The target was a helix-turn-helix domain-containing protein from Sphingomonas.

Target sequence: MDSNLTMLAALELAVRRIGGQSATARCRGVSQPTVHNWLRKAKKCPPEHVLGMEAASEVSRHDLRPDLYPREDATPTPAAPPLIEQARS

Starting binder sequence: PSKKLIELAEKAIKIGKEAEKDPLSEKNRERVKRVARALAIEAGDEQMLKDAEFMNGKLSDDEETNLDVYGWVEDIGEDVLLQEELANQ

Computed backbone of the complex, before any changes:
């Protein structure tokens, strides 16, 4: 299965996980019509909200805005350490 | 009661989708204005009512603008349904 999620589909999933457009608006400190515009006009998460939306929804920054947060494995990669800070201690 | 709120939310979705099929119809503009206002009042949500008055005020002879408002009305309908489902868990 190709897991190449579109930016809009990722945003839709994030908004649903948070509890809807009004809940998302409250979470991000914006108006509900602003969230509506993200979904219907911009069709992607605004750059300044990506990390906050990831934190609130567990939808990855790499799915929300792959153009801003490319996946680590876009380059030849050795086996990634699970948690770099923890793996050395 | 939540029955009337759910009925209005479902009506908002239906009316919004119907209005998209004939976006410049004055009948559709009026139906959308009424259901958006009624939904906000039944929800007891002062901010939603302000947002509805703002969005309803945009309706005009411009097809793209009207389609945006109709989509917004569908979105608040869906948002209300989601919030009612969550409140019942």
């Amino acid at each position: 299965m190709d897991s190449n999620l579109t930016m809009l589909a990722a945003l839709e999933l994030a908004v649903r996980r948070i509890g809807g457009q009004s809940a998302t608006a409250r979470c991000r400190g914006v108006s509900q019509p602003t969230v509506h515009n993200w979904l219907r006009k911009a069709k992607k998460c605004p750059p300044e909200h990506v990390l906050g939306m990831e934190a609130a929804s567990e939808v990855s920054r790499h799915d929300l805005r792959p153009d801003l947060y490319p996946r680590e494995d876009a380059t030849p990669t050795p086996a990634a350490p699970p948690l770099i800070e923890q793996a050395r201690s | 009661p939540s029955k009337k709120l759910i009925e209005l939310a479902e009506k908002a979705i239906k009316i919004g989708k119907e209005a998209e099929k004939d976006p410049l119809s004055e009948k559709n503009r009026e139906r959308v204005k009424r259901v958006a206002r009624a939904l906000a009042i039944e929800a007891g949500d002062e901010q939603m009512l302000k947002d509805a008055e703002f969005m309803n005020g945009k309706l005009s002879d411009d097809e793209e603008t009207n389609l945006d408002v109709y989509g917004w009305v569908e979105d608040i309908g869906e948002d209300v349904l989601l919030q009612e489902e969550l409140a019942n868990q």

Every structure and effect described here was computed, not measured.

## Mutant 1: Leu82 to Glu

The Leu82 to Glu mutant was compared with the starting design, and its predicted binding was far weaker. Leu82, in the binder's fourth helix, had packed against target Gly19; with glutamate, no reliable complex emerged. Glycine exposes its backbone, which a nonpolar side chain probably covered better than a charged one. The starting design remained the current lead.

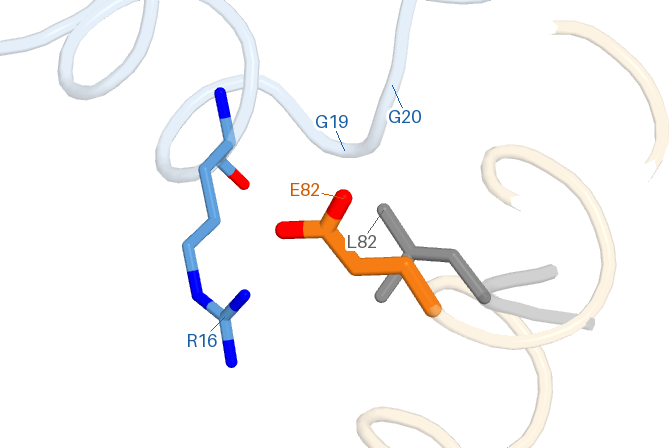
Leu82 to Glu near target Arg16, Gly19 and Gly20, with the old side chain gray, the new one orange and target residues blue. Dashes in these pictures mark polar contacts in a single prediction; some don't hold up in repeat predictions, and the text doesn't count them.

## Mutant 2: Glu20 to Asp, Gln83 to Tyr

Carrying Glu20 to Asp and Gln83 to Tyr, the binder was expected to bind far more weakly, and its placement became uncertain. Glu20, in helix 1, had made no lasting contact, whereas Gln83, in helix 4, had hydrogen-bonded to the backbone of target Gly19. Losing that amide was the likelier cause, though the mutations were not separated.

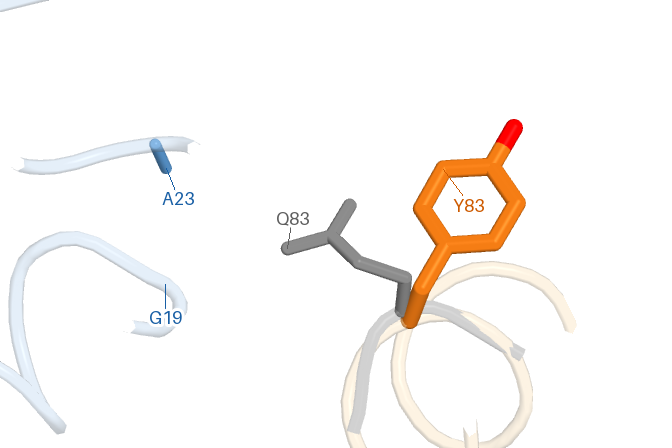
Gln83 to Tyr, overlaid on the earlier pose, near target Gly19 and Ala23.

## Mutant 3: Gly71 to Arg

Gly71 to Arg tightened the binder's modelled grip. In helix 4, Gly71 had formed a backbone hydrogen bond to target Arg40. The new arginine packed against Arg40 instead, and binder Leu86 gained contact with target Gly19. Added packing, and perhaps a steadier helix without glycine, apparently outweighed the proximity of two positive charges. This mutant became the current lead.

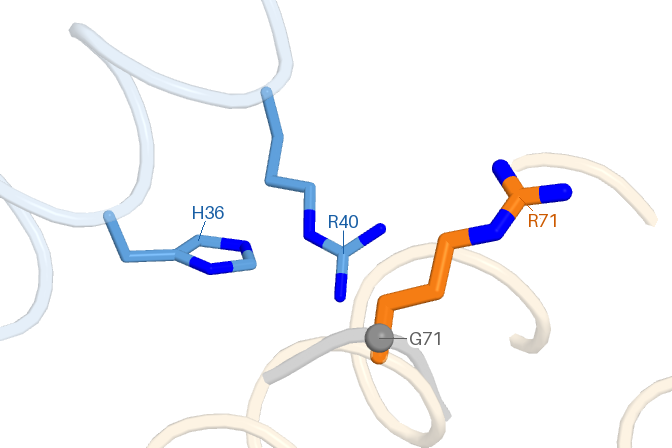
Gly71 to Arg beside target His36 and Arg40.

## Mutant 4: Arg29 to Gln, Asn56 to Phe

Once Arg29 to Gln and Asn56 to Phe were introduced, the binder was predicted to bind more tightly. Neither position, in helices 2 and 3 respectively, steadily touched the target before or after. Binder Phe54, however, now packed on target Pro33, suggesting an indirect adjustment of helix 3. Neither mutation could be credited alone, and both entered the current lead.

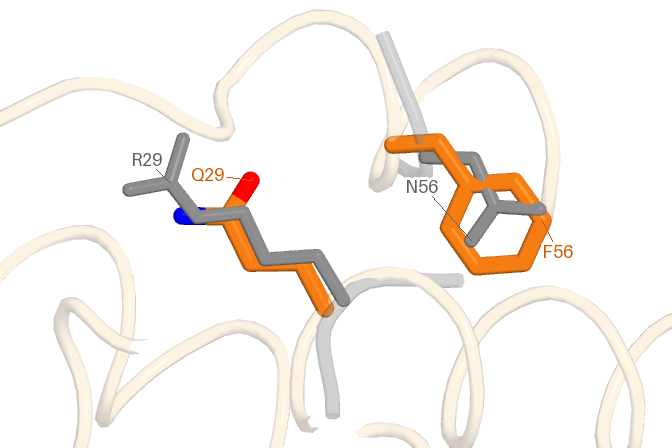
Arg29 to Gln and Asn56 to Phe, with no target residue close enough to draw.

## Mutant 5: Leu82 to Ala

The Leu82 to Ala mutant was judged far worse than the current lead in predicted binding. By now Leu82 packed against both Arg16 and Gly19 of the target, and alanine left no credible bound arrangement. Together with the glutamate result, this suggested that the site needed nonpolar bulk and reach.

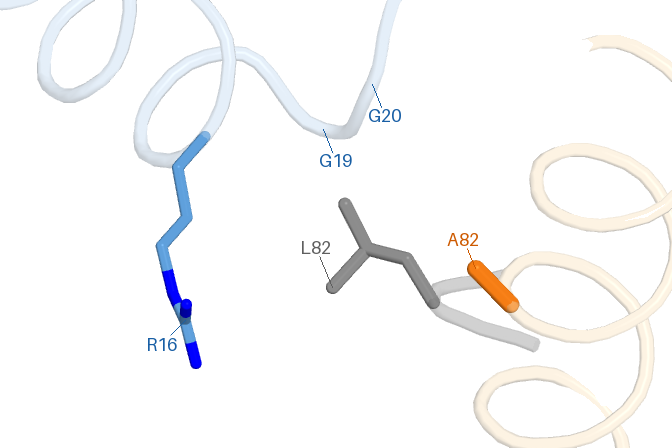
Leu82 to Ala near target Arg16, Gly19 and Gly20.

## Mutant 6: Gln83 to His

With Gln83 changed to His, the binder was predicted to be weaker than the current lead. The hydrogen bond to the backbone of target Gly19 disappeared, and no stable contact replaced it. Histidine can form hydrogen bonds, but its ring probably could not match the reach and flexibility of glutamine.

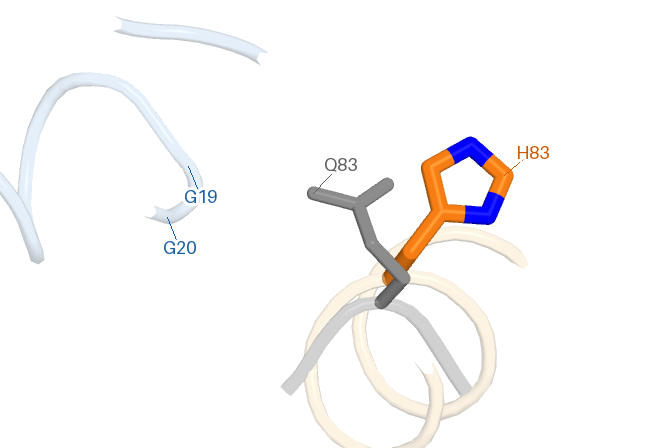
Gln83 to His near target Gly19 and Gly20.

## Mutant 7: Glu84 to Asp

Glu84 to Asp strengthened the binder's computed hold on the target. The mutation shortened a helix 4 side chain while keeping its charge. Neither residue made a persistent target contact, so the contacts did not explain the gain. Asp84 joined the current lead.

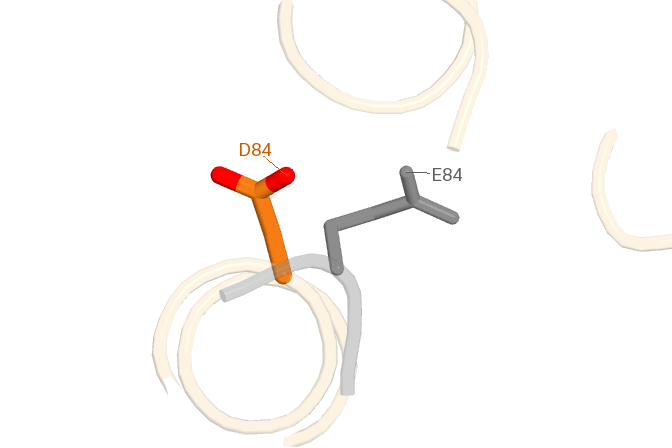
Glu84 to Asp, with no target residue close enough to draw.

## Mutant 8: Lys11 to Glu, Val35 to Ile

After Lys11 to Glu and Val35 to Ile, the binder was expected to bind about as before. The charge reversal in helix 1 and the extra methyl group in helix 2 neither made nor broke a target contact. The current lead was retained.

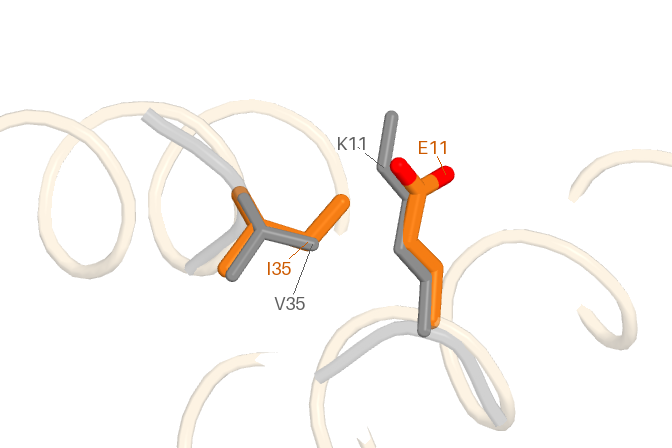
Lys11 to Glu and Val35 to Ile, with no target residue close enough to draw.

## Mutant 9: Lys11 to Glu

Tested alone against the current lead, Lys11 to Glu gave poorer predicted binding. Position 11 still did not engage the target, but binder Asp68 lost its packing on target His36. Any effect was presumably indirect, and Ile35 may have offset it in the preceding mutant.

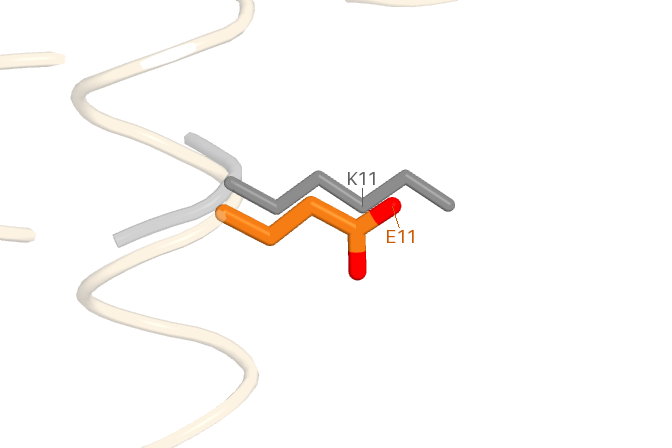
Lys11 to Glu, with no target residue close enough to draw.

## Mutant 10: Asp75 to Ile, Gln83 to Leu

Carrying Asp75 to Ile and Gln83 to Leu, the binder was predicted to be far weaker, with no dependable docking. Asp75, in helix 4, had hydrogen-bonded to target Gln21 and His36, packed on Gln21 and formed a salt bridge with target Arg40. Hydrocarbon side chains could supply neither those polar bonds nor the one from Gln83 to target Gly19. Either loss, or both, could have been responsible.

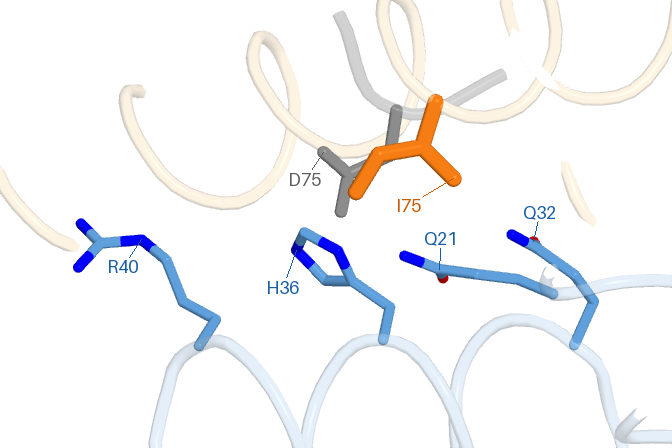
Asp75 to Ile among target Gln21, Gln32, His36 and Arg40.

## Mutant 11: Val35 to Ile, Gln47 to Glu

Val35 to Ile and Gln47 to Glu left the modelled grip essentially unchanged. Neither position, in helices 2 and 3, had steady target contacts. Binder Asp68 again stopped packing on target His36, so that loss alone seemed insufficient to explain mutant 9. Neither mutation was kept.

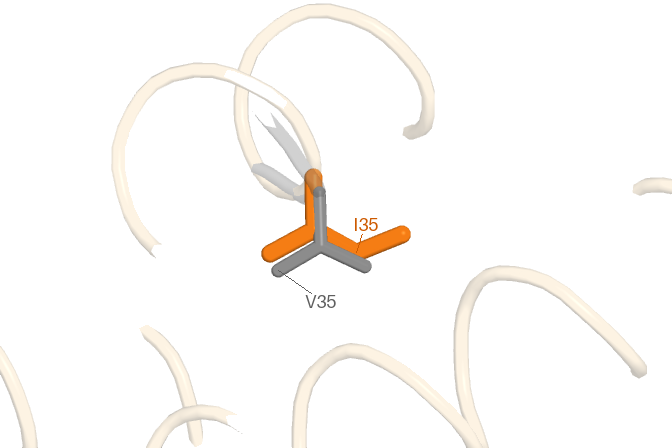
Val35 to Ile, with no target residue close enough to draw.

## Mutant 12: Asp75 to Pro, Leu82 to Ile

Once Asp75 to Pro and Leu82 to Ile were made, predicted binding fell steeply and the binder had no well-defined position. Proline removed the carboxylate serving target Gln21, His36 and Arg40, and could also have kinked helix 4. Isoleucine, branched nearer the backbone than leucine, may have fitted target Arg16 and Gly19 less well. Their separate costs were unknown.

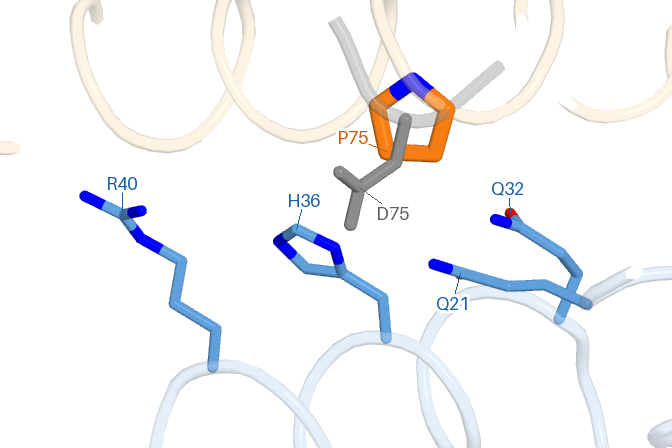
Asp75 to Pro among target Gln21, Gln32, His36 and Arg40.

## Mutant 13: Leu86 to Trp

The Leu86 to Trp mutant was judged far below the current lead in computed binding. Leu86, late in helix 4, had only grazed target Gly19, and tryptophan found no lasting contact. So small a loss did not account for the drop, although the bulky ring may have disturbed how the helix sat.

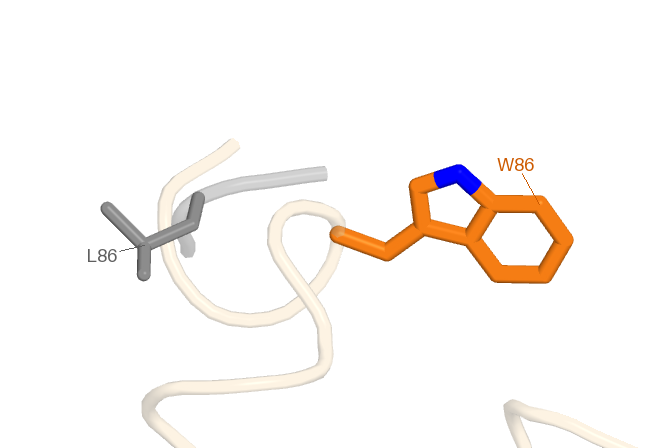
Leu86 to Trp, with the old binder overlaid on the new pose and no target residue close enough to draw.

## Mutant 14: Asp79 to Asn

With Asp79 changed to Asn, the binder was expected to be far weaker, and no trustworthy complex formed. Asp79, in helix 4, had packed on target Gly20 and Gln21 and hydrogen-bonded to the backbone of Gln21 and Ser22 and to the Ser22 side chain. Backbone NH groups at the start of a helix favor a negatively charged acceptor. Asparagine kept the size but lost the charge and one accepting oxygen, probably undoing this network.

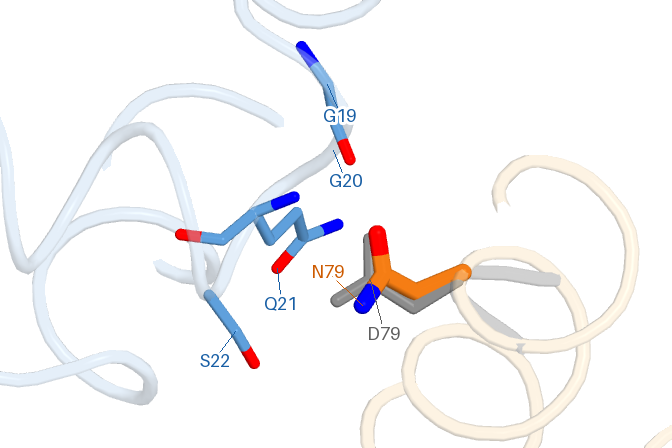
Asp79 to Asn, overlaid on the earlier pose, near target Gly19, Gly20, Gln21 and Ser22.

## Mutant 15: Met55 to Ile, Asp68 to Gln

Met55 to Ile and Asp68 to Gln greatly loosened the predicted grip, leaving the binding mode unresolved. Met55, in helix 3, had packed on target Pro33. Asp68, in helix 4, had hydrogen-bonded to target His36 and formed a salt bridge with target Lys41. Neutral glutamine could not preserve that charge pair, and isoleucine lacked methionine's flexibility, so either might have contributed.

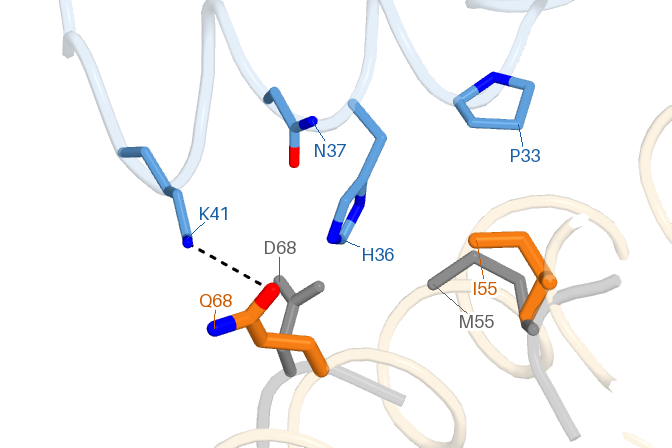
Asp68 to Gln and Met55 to Ile near target Pro33, His36, Asn37 and Lys41.

## Mutant 16: Glu85 to Lys

After Glu85 to Lys, the binder was predicted to bind far more loosely. Glu85, in helix 4, had formed a salt bridge with target Arg16, and lysine put a positive charge there instead. Attraction probably gave way to repulsion, without the compensating packing seen with binder Arg71.

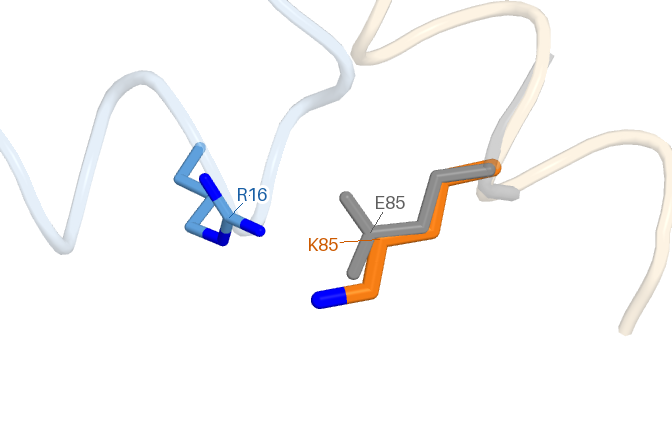
Glu85 to Lys beside target Arg16.

## Mutant 17: Trp72 to His

Against the current lead, the Trp72 to His mutant showed far worse predicted binding and no convincing placement. Trp72, in helix 4, had packed on target Gln32 and His36 while hydrogen-bonding to Gln32. Histidine also offered a ring NH, but was probably too small to do both jobs.

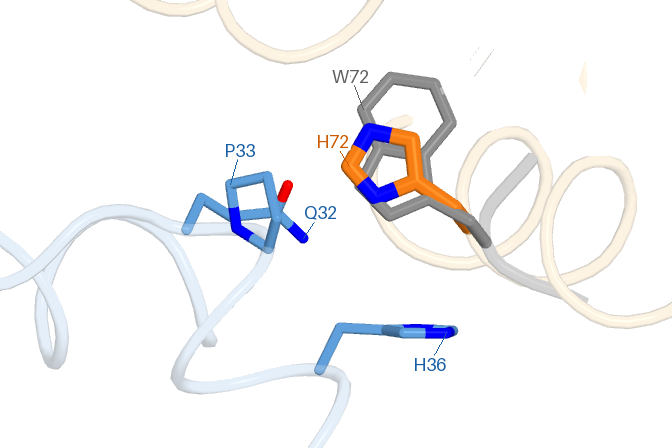
Trp72 to His near target Gln32, Pro33 and His36.

## Mutant 18: Glu74 to Phe, Leu86 to Phe

Carrying Glu74 to Phe and Leu86 to Phe, both in helix 4, the binder was predicted to be far weaker. Phe74 merely brushed target Arg40, where glutamate had made a salt bridge, and binder Asp68 lost its packing on target His36. Phe86 packed more fully on target Gly19 than leucine had. The missing salt bridge was a plausible cause, but mutant 13 left bulk at position 86 suspect too.

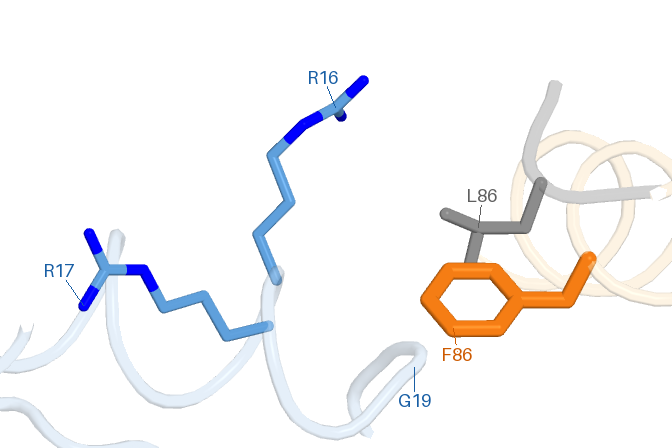
Leu86 to Phe near target Arg16, Arg17 and Gly19.

## What the predictions favored

Mutant 7 was the best design overall, combining Arg29 to Gln, Asn56 to Phe, Gly71 to Arg and Glu84 to Asp. Its interface was confidently modelled, and its predicted binding was far better than that of the starting design.

Final binder sequence: PSKKLIELAEKAIKIGKEAEKDPLSEKNQERVKRVARALAIEAGDEQMLKDAEFMFGKLSDDEETNLDVYRWVEDIGEDVLLQDELANQ

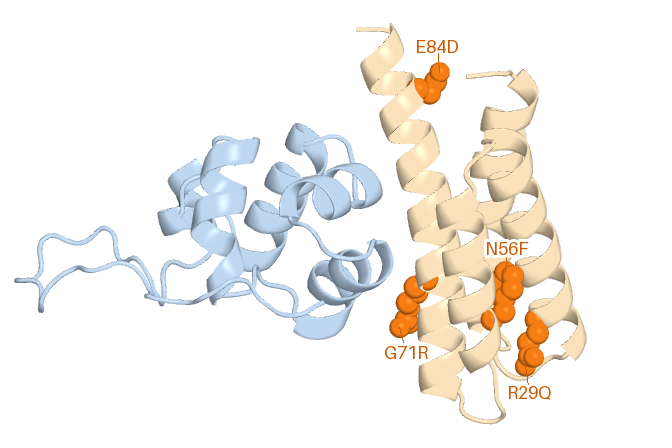
The whole final complex, with the target pale blue, the binder pale orange and side chains that differ from the start as orange spheres.

The predictions favored a binder whose fourth helix met the target's polar and basic groups with acids: Asp79 at target Gln21 and Ser22, and Glu85 at target Arg16. Binder Asp68, Glu74 and Asp75 similarly served target Lys41, Arg40 and His36, though they were changed only in double mutants. The models also preferred the large ring of Trp72 against target Gln32 and His36, and Leu82 and the amide of Gln83 at target Gly19. Binder Arg71 added packing on target Arg40, while Asp51 and Met55 in helix 3 rested on target Pro33.

The changes to avoid, by these predictions, were neutralizing or reversing the interface acids, shrinking Trp72 or Leu82, charging position 82, replacing Gln83 and putting tryptophan at position 86. The predicted gains came from filling out a glycine and from mutations outside the direct contacts, with the existing side-chain bonds left intact.